Q: The target is the ANTAR domain-containing protein from Streptomyces, and the binder is an antibody Fv with a VH and a VL chain, each numbered sequentially from its first residue.

Target: MLSKNRGDGAGKEFSHALGSHASVERATGVLHAVHGMSPAAGFEVLREVAQHTGLTLHSVAESVMAWALGGPLPEMVDQELNAAVRRRMPGDGTQQPG

Starting antibody, the first reference: VH: QVQLQESGPGLVAPSQSLSITCTVSGFSLTSYNVNWVRQPPGKGLEWLGMILLDGNTNYNSALKSRLSISKDNSKSQVFLKMNSLHTDDTARYYCARLGDTGMDYWGQGTTVTVSS VL: DIVLTQSPASLSASVGETVTITCRASGNISRYLAWYQQKQGKSPQLLVYYASNLADGVPSRFSGSGSGTQYSLKINSLQPDDFGSYYCQHQYNFPRTFGGGTKLEIK

Structure prediction before any mutation:
Amino acid sequence: MLSKNRGDGAGKEFSHALGSHASVERATGVLHAVHGMSPAAGFEVLREVAQHTGLTLHSVAESVMAWALGGPLPEMVDQELNAAVRRRMPGDGTQQPG
Amino acid sequence: QVQLQESGPGLVAPSQSLSITCTVSGFSLTSYNVNWVRQPPGKGLEWLGMILLDGNTNYNSALKSRLSISKDNSKSQVFLKMNSLHTDDTARYYCARLGDTGMDYWGQGTTVTVSS
Amino acid sequence: DIVLTQSPASLSASVGETVTITCRASGNISRYLAWYQQKQGKSPQLLVYYASNLADGVPSRFSGSGSGTQYSLKINSLQPDDFGSYYCQHQYNFPRTFGGGTKLEIK
Repeated sequence: MLSKNRGDGAGKEFSHALGSHASVERATGVLHAVHGMSPAAGFEVLREVAQHTGLTLHSVAESVMAWALGGPLPEMVDQELNAAVRRRMPGDGTQQPG
Repeated sequence: QVQLQESGPGLVAPSQSLSITCTVSGFSLTSYNVNWVRQPPGKGLEWLGMILLDGNTNYNSALKSRLSISKDNSKSQVFLKMNSLHTDDTARYYCARLGDTGMDYWGQGTTVTVSS
Repeated sequence: DIVLTQSPASLSASVGETVTITCRASGNISRYLAWYQQKQGKSPQLLVYYASNLADGVPSRFSGSGSGTQYSLKINSLQPDDFGSYYCQHQYNFPRTFGGGTKLEIK
């Protein structure tokens, strides 16, 4: 018989890690696929977007993933994302939604 | 452990300026944005502004002309200044860290009363 | 500025009941919405982020949902610790705004 605290605590920690960490990792994968960015560069792009928009890193990551699946990218995120990518990859013409 | 603590003047006269210091520990101001939020007695939360990692600021539209937010990264302090105080500025003032998911850590708040 | 309208402004409920609080945005906020809980005399605490994700330590009887302009916070099987005020807050653009709040009181 499993205690509520043991099961609840373990599940919560796992769920939190998956939600926050996994979203960021998936979003860097999108930036790799679309712009050819290394995981480190992609992370710094996401972080820079969060920094300039005042969004959380998780929210930026979720936005990028939603955009990759055909959803809209909010104007402020779109502008900052394009700027951050452009600063790291001058001359890359792949700024359009995939 | 992440902590934020506000320190303010308590009582201030109308037309004067308010200065509140938010001292943070357990995280770096170079890694997290900080919000200011106030709450008048018996009323709801009102967002005042945010200072970003690079020092850029964004403010509540109605209060923008009277607000200034700044920080000193090396002292782990964020500063709120509000000029031309009115009695309506009486409130509990909070600073809050913007973490990876939201405003995940808040100070206890400091009450500022604007009265003659 | 984006205005968040919460409903109801106040609500009385008994322990064990299920309640739903709504937050309507004046424009699309694309799930950039958080819910905060504030108990009497305490600082606010993050409950939900990005419309539906529970913050660390929040019991699973809380749930958030919504998209576009319509969002909800549902609390199943109310406990004594759940009474207090609830605020939605958006981070779609600047300025950020809070909803007007919902005061949840014991019946």

Structures and binding effects here are all computed, not measured, so experiments could disagree. The first variant combines VH D54E in CDR-H2, VH L98P in CDR-H3 and VL Y49R in the framework next to CDR-L2. How does it fare?

A: It is much less likely to bind, by the model, and the reference stays as it is. In the reference, VH L98 packs against the target's G54 and T56, VL Y49 packs against its H58, and VH D54 makes only slight contact with its H52. With all three mutations, the model no longer places the antibody on the target with confidence, so there are no new contacts to compare. Swapping an aromatic ring for a charged chain at VL 49 may hurt, but the three mutations can't be separated here.

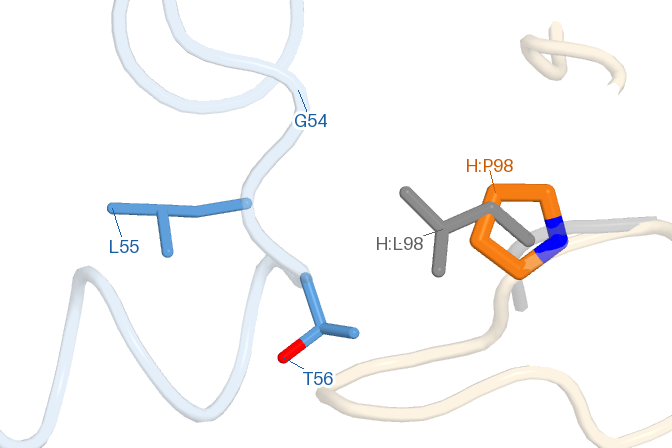
VH L98P, with the variant laid onto the earlier design's pose, near target residues G54, L55 and T56; the old side chain is gray, the new one orange and the target's residues blue. In every panel, a dashed line is a polar contact in that particular model; the discussion ignores those that don't recur across predictions.

Q: Next is a single mutation in CDR-L3, VL Q91L. What does it do?

A: It is predicted to be helpful, and the reference now carries VL Q91L. Q91 lies lightly against the target's L55, T56 and S59; L91 keeps a light contact with L55 and T56 only. The pose shifts as well, and two contacts disappear: the hydrogen bond from VL N53 to H58 and the packing of VL F94 on M76. A nonpolar side chain probably suits the neighbourhood of L55 better than a polar amide, though the contact list alone would not have foretold a gain.

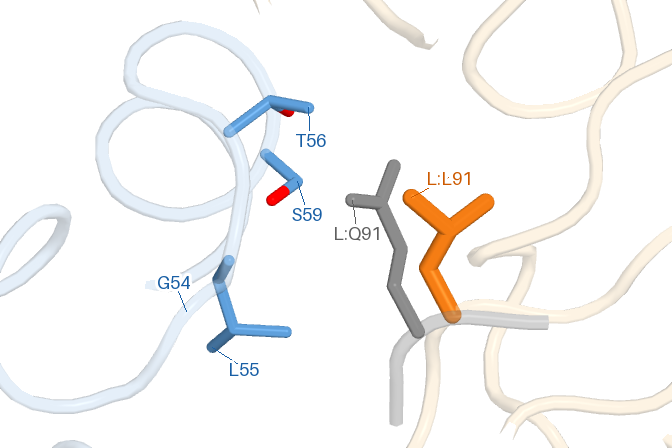
VL Q91L near target residues G54, L55, T56 and S59.

Q: The following variant has VH L52T in CDR-H2, VH L98V in CDR-H3 and VL Y32W in CDR-L1. What is the outcome?

A: By the model, this variant is far less likely to bind than the reference, which is kept. VL Y32 has a substantial role there: it packs on the target's L55, S59 and P74 and hydrogen-bonds to S63. VH L98 packs on T56, while VH L52 only grazes Q51, H52 and G54. The variant has no reliable predicted pose. Tryptophan is larger than tyrosine and lacks its hydroxyl, which may cost VL 32 its fit, but either leucine change could be to blame instead.

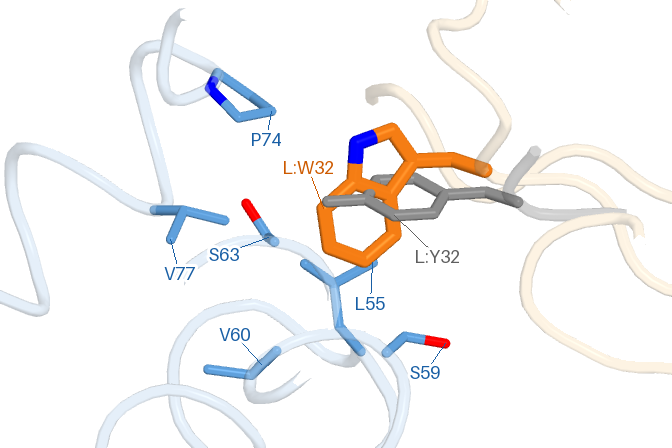
VL Y32W near target residues L55, S59, V60, S63, P74 and V77.

Q: What about VH L52R in CDR-H2 together with VH L98Q and VH T101S, both in CDR-H3?

A: This combination is predicted to be very harmful, so none of it is carried forward. The reference has VH L98 packed on the target's T56, VH L52 in slight contact with Q51, H52 and G54, and VH T101 in slight contact with T56 and H58. Once the three change, the model loses its confident placement. Two nonpolar side chains have become polar or charged, a plausible reason for the drop, whereas threonine to serine is a milder change. The result still belongs to the set, not to any one member.

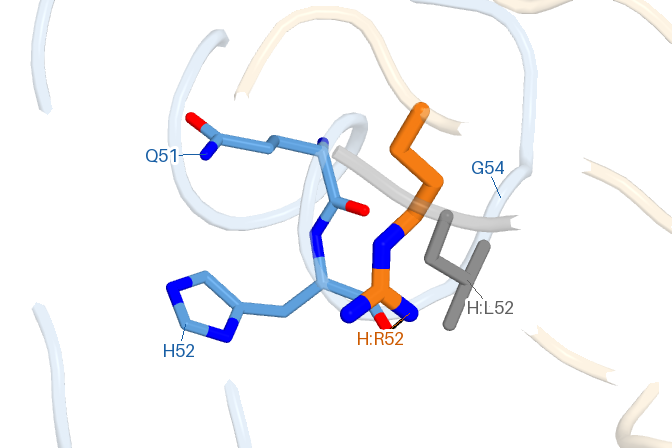
VH L52R near target residues Q51, H52 and G54.

Q: Now VH D100P and VH T101G, neighbours in CDR-H3, are joined by VL Y32W in CDR-L1. Does the variant hold up?

A: It does not: the predicted loss is large, and the reference is unchanged. VH D100 bonds through its own backbone to the backbone of the target's L57 and H58, and it also packs on L57. VH T101 touches T56 and H58 lightly, and VL Y32 makes the contacts already described. No dependable pose remains for the variant. Proline restricts the backbone, so it may disturb the stretch that makes those bonds, but glycine at 101 and tryptophan at VL 32 change at the same time.

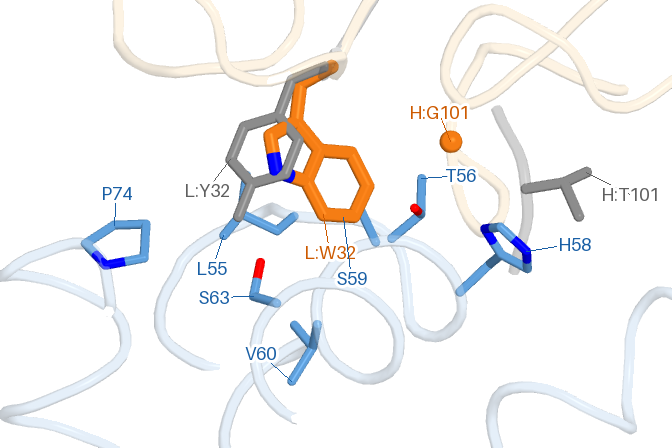
VL Y32W and VH T101G, with the variant laid onto the earlier design's pose, near target residues L55, T56, H58, S59, V60, S63 and P74.

Q: VL Y49N changes the framework tyrosine beside CDR-L2, with nothing else altered. How does it compare?

A: It is much less likely to bind, by the model, and Y49 stays in the reference. That tyrosine packs on the target's H58; with asparagine there, the model can't position the antibody confidently. This time a single mutation accounts for the whole loss. The likely reason is that asparagine is small and polar and has no aromatic ring to lay against the histidine.

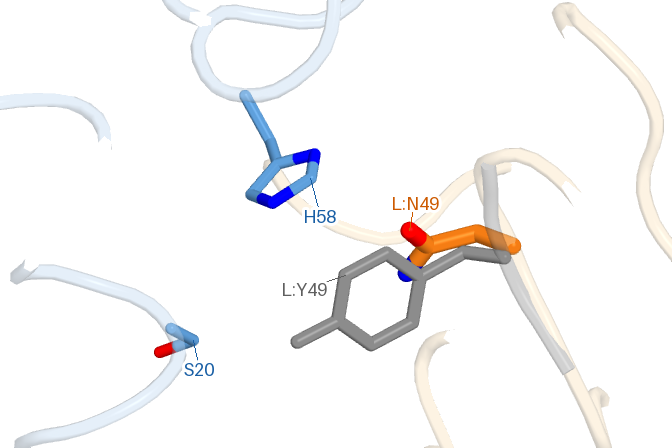
VL Y49N, with the variant laid onto the earlier design's pose, near target residues S20 and H58.

Q: And VL Y92L, a lone mutation in CDR-L3?

A: The model favors it plainly, and the reference now carries VL Q91L and Y92L. Y92 has only slight contact with the target's L55 and M76, whereas L92 packs on P74. A compact nonpolar side chain probably sits well against the proline, and nothing in the contacts suggests that the tyrosine's hydroxyl is missed.

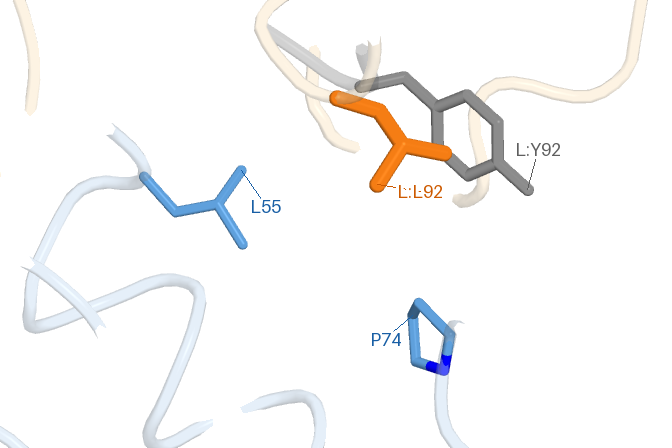
VL Y92L near target residues L55 and P74.

Q: The next variant pairs VH L53R in CDR-H2 with VL F94D in CDR-L3. What happens?

A: The pair is predicted to be strongly harmful, and the reference keeps both original residues. VH L53 packs on the target's Q51. R53 still packs there and adds a hydrogen bond to Q51, but its positive charge comes close to the target's R47. VL F94 touches T53 lightly, and D94 has no steady contact with the target at all. VL R96 gains packing on G54, which evidently does not compensate. Repulsion between the two arginines is a reasonable suspect, though the loss of the phenylalanine may share the blame.

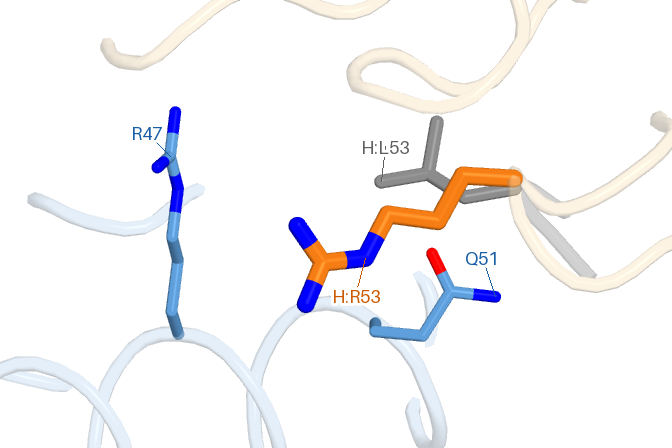
VH L53R near target residues R47 and Q51.

Q: VH N58Y, at the far end of CDR-H2, comes alone. Does it matter?

A: It is predicted to be harmless, leaving binding about where it was, and it is not adopted. Neither N58 nor Y58 has a steady contact with the target, which fits the flat result.

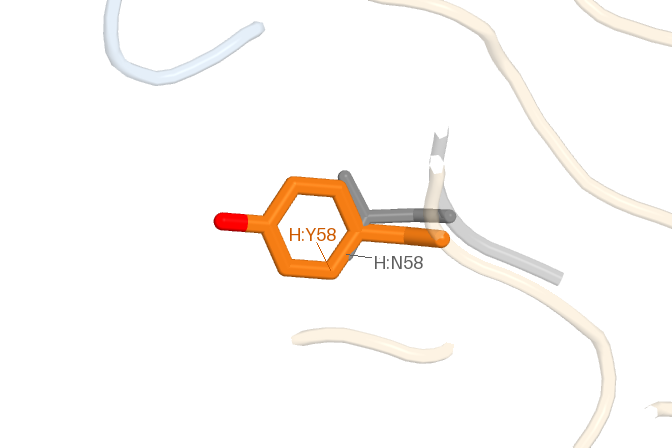
VH N58Y, with no target residue close enough to be drawn.

Q: VH D100Q returns to CDR-H3, now as a single mutation. What is its effect?

A: It is far less likely to bind, by the model, and D100 remains. The aspartate's backbone bonds to the target's L57 and H58, and the residue packs on L57; with glutamine, the predicted placement is no longer trustworthy. Glutamine has a backbone too, so the change must act through the side chain, which is longer and has no negative charge. This variant can't say which of those differences counts.

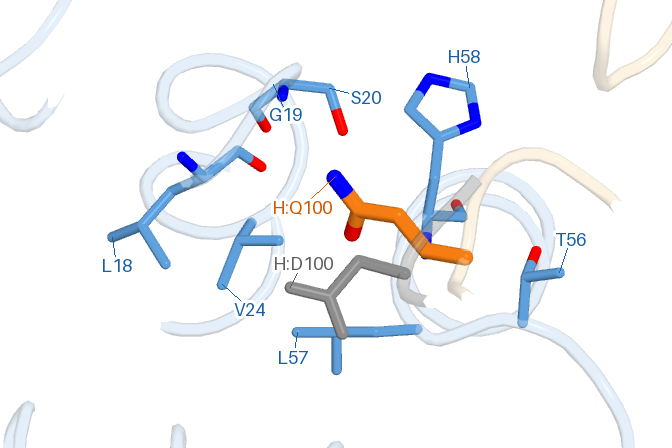
VH D100Q, with the variant laid onto the earlier design's pose, near target residues L18, G19, S20, V24, T56, L57 and H58.

Q: What does VH L52I, a single mutation in CDR-H2, do?

A: It makes practically no difference by the model, and L52 is kept. L52 only brushes the target's Q51, H52 and G54. I52 packs on H52, and the neighbouring VH L53 begins to pack there too, yet the extra contact brings no predicted gain. Leucine and isoleucine are similar in size and equally nonpolar, which probably explains why the swap is tolerated.

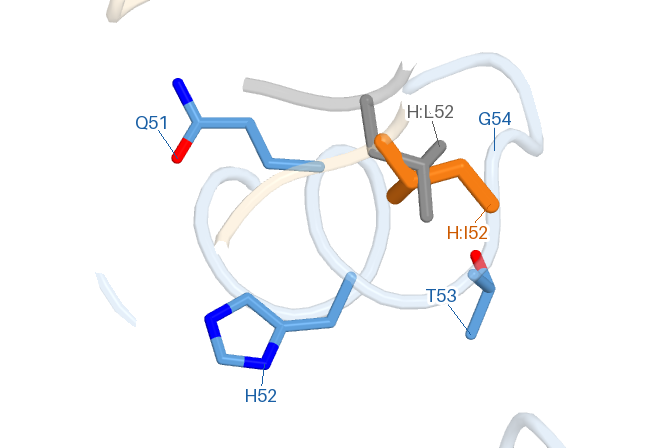
VH L52I near target residues Q51, H52, T53 and G54.

Q: VH D100N puts asparagine at the same CDR-H3 position as the glutamine. Is it any different?

A: No, it too is predicted to be severely harmful, and the reference still has D100. The contacts at stake are the same, the backbone bonds to the target's L57 and H58 and the packing on L57, and again no confident pose survives. Asparagine is almost the same size as aspartate but uncharged, so the negative charge itself probably matters. The contacts show no partner for it on the target, so its role may lie within the antibody.

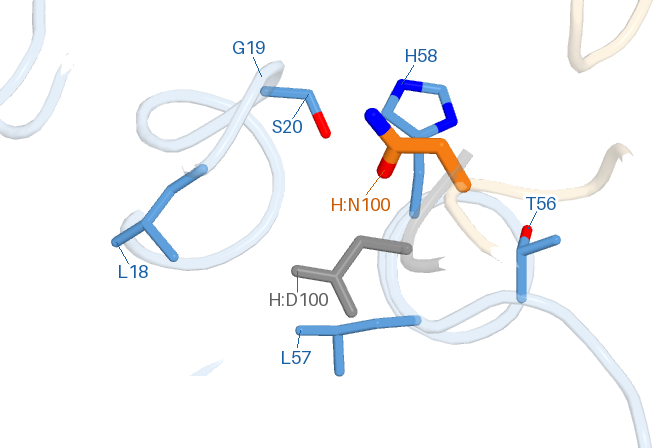
VH D100N, with the variant laid onto the earlier design's pose, near target residues L18, G19, S20, T56, L57 and H58.

Q: Three VL mutations come together next: Y50W and N53D in CDR-L2, and F94Y in CDR-L3. How do they do?

A: Together they are predicted to be helpful, and all three join Q91L and Y92L in the reference. W50 packs on the target's H58, S59 and E62, just as Y50 does. N53 has only slight contact with H58, while D53 hydrogen-bonds to it, despite placing a negative charge near that of E62. F94 touches T53 lightly, and Y94 hydrogen-bonds to the backbone of T53. The new polar contacts are the likeliest source of the gain, but the trio can't be divided into individual shares.

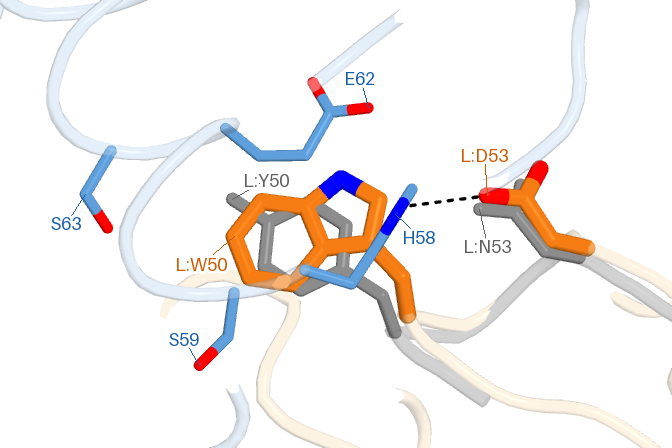
VL Y50W and N53D near target residues H58, S59, E62 and S63.

Q: In CDR-H3, VH L98D and VH G102D are combined. What is the verdict?

A: The variant is much less likely to bind, by the model, and neither mutation is kept. VH L98 packs on the target's G54 and T56, and VH G102 lies lightly against T56. With two aspartates in their place, the predicted pose is no longer credible. Putting a charge where a nonpolar side chain packs is a probable cause, but the change at G102 could contribute as much.

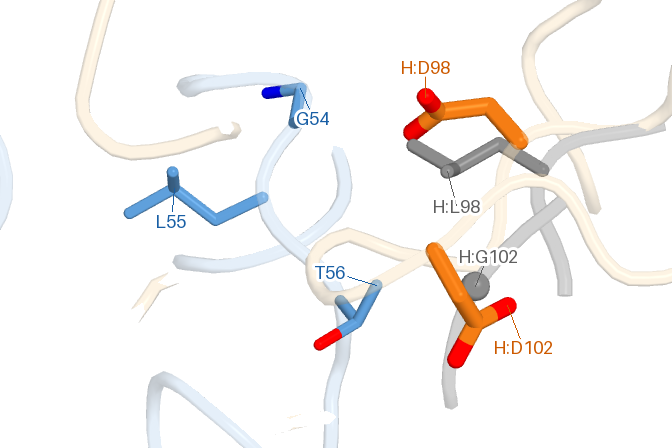
VH L98D and G102D, with the variant laid onto the earlier design's pose, near target residues G54, L55 and T56.

Q: VH L53I in CDR-H2 is paired with VL Y32S in CDR-L1. Where does that lead?

A: It is less likely to bind, by the model, a plain loss rather than a drastic one, and the reference is retained. I53 packs on the target's Q51 and adds H52. S32 hydrogen-bonds to S59 but gives up Y32's packing on L55, S59 and P74 and its bond to S63. The pose shifts: VH L52 packs on T53, VH D100 forms a salt bridge with R47, and VL W50 packs on S20. In exchange, VH L98 loses its packing on T56, and both VH D100's backbone bond and VL D53's hydrogen bond to H58 vanish. Serine is too small to replace the tyrosine's broad contact, which probably matters most, though the pairing leaves that unproven.

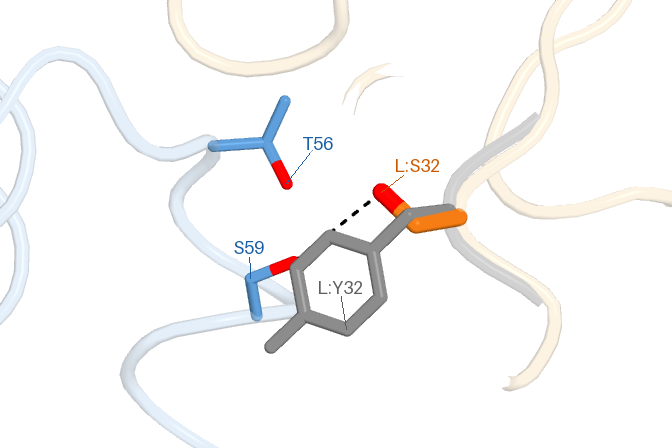
VL Y32S, with the old binder laid onto the new pose, near target residues T56 and S59.

Q: VH G102K changes that CDR-H3 glycine on its own. What does the model say?

A: It predicts a large loss, so the glycine stays. G102 makes only slight contact with the target's T56, yet lysine there leaves the model without a confident pose. A long, charged side chain probably doesn't fit where glycine has none, although the contacts don't reveal what it would disturb.

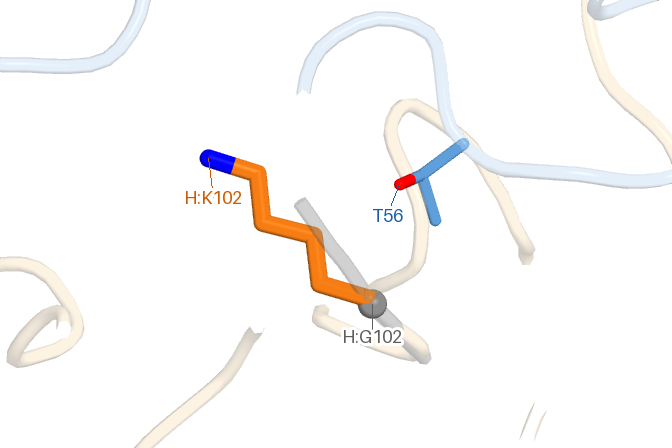
VH G102K, with the variant laid onto the earlier design's pose, near target residue T56.

Q: Then VH N58Y in CDR-H2 appears again, this time with VL W50Y in CDR-L2. Does the pair change anything?

A: The pair is predicted to be helpful, and both mutations enter the reference. Y58 still has no steady contact with the target, and Y50 packs on the same H58, S59 and E62 as W50. The differences appear elsewhere: VH L52 now packs on G54, and VL Y32 gains a hydrogen bond to the backbone of S59. Since N58Y alone made no difference in an earlier reference, the return to the smaller tyrosine at VL 50 may matter more, but no variant tests it separately.

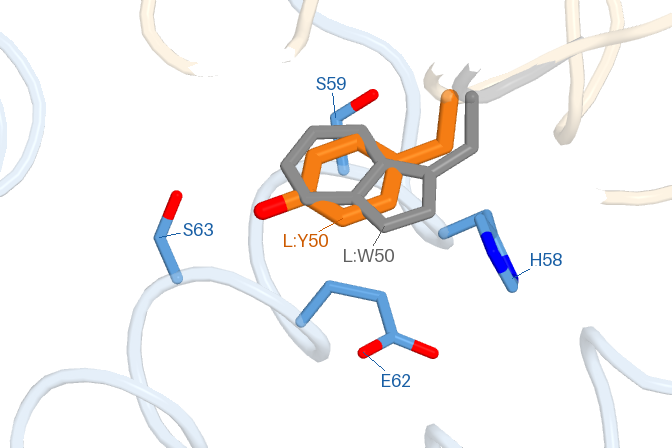
VL W50Y near target residues H58, S59, E62 and S63.

Q: Which design is the overall best?

A: It is this last one, predicted to bind far better than the starting antibody. It differs from the start by VH N58Y and VL N53D, Q91L, Y92L and F94Y, with VL 50 back to its original tyrosine.

Final antibody: VH: QVQLQESGPGLVAPSQSLSITCTVSGFSLTSYNVNWVRQPPGKGLEWLGMILLDGNTYYNSALKSRLSISKDNSKSQVFLKMNSLHTDDTARYYCARLGDTGMDYWGQGTTVTVSS VL: DIVLTQSPASLSASVGETVTITCRASGNISRYLAWYQQKQGKSPQLLVYYASDLADGVPSRFSGSGSGTQYSLKINSLQPDDFGSYYCQHLLNYPRTFGGGTKLEIK

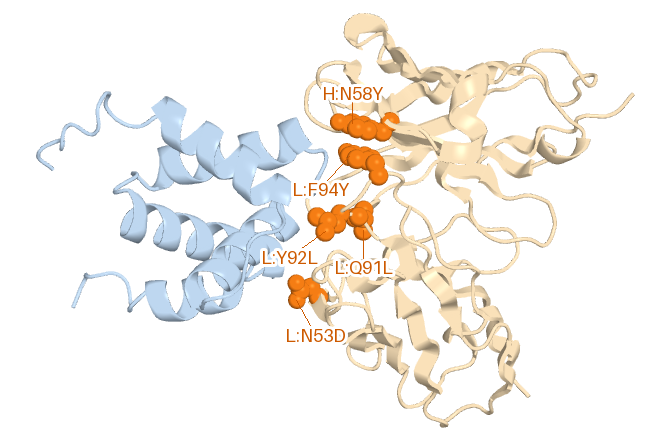
The whole final complex, with the target in pale blue, the binder in pale orange and the side chains that differ from the start as orange spheres.

Q: What, then, does this target want from a binder?

A: The predictions favor two anchors above all. VL 49 needs an aromatic side chain against the target's H58: asparagine alone is very harmful there, and arginine appears in a failed combination. VH 100 needs aspartate, since asparagine and glutamine each bring a large loss, and proline does no better in company. VH 102 is best left as glycine; lysine alone is very harmful, and aspartate fails as part of a pair.

Near the target's L55 and P74, the predictions favor nonpolar side chains in CDR-L3, with leucine helping at both VL 91 and VL 92 when tested singly. Tyrosine at VL 32 covers L55, S59 and P74 while bonding to S63, and every variant that replaces it loses, though always alongside other mutations. The same doubt applies to VH L98, which packs on T56: proline, valine, glutamine and aspartate all fail there, but never alone.

In CDR-H2, VH 52 accepts leucine or isoleucine, while threonine and arginine occur only in failing sets. Leucine at VH 53 is the safe choice, and a positive charge there is best avoided because R47 is near. VH 58 faces no target residue and offers little to gain directly.

At the edge of the VL surface, tyrosine at 50, aspartate at 53 and tyrosine at 94 suit H58, E62 and the backbone of T53, but their benefits come from grouped mutations. VL R96, which bonds to the backbone of G54, is never varied, so its importance remains untested.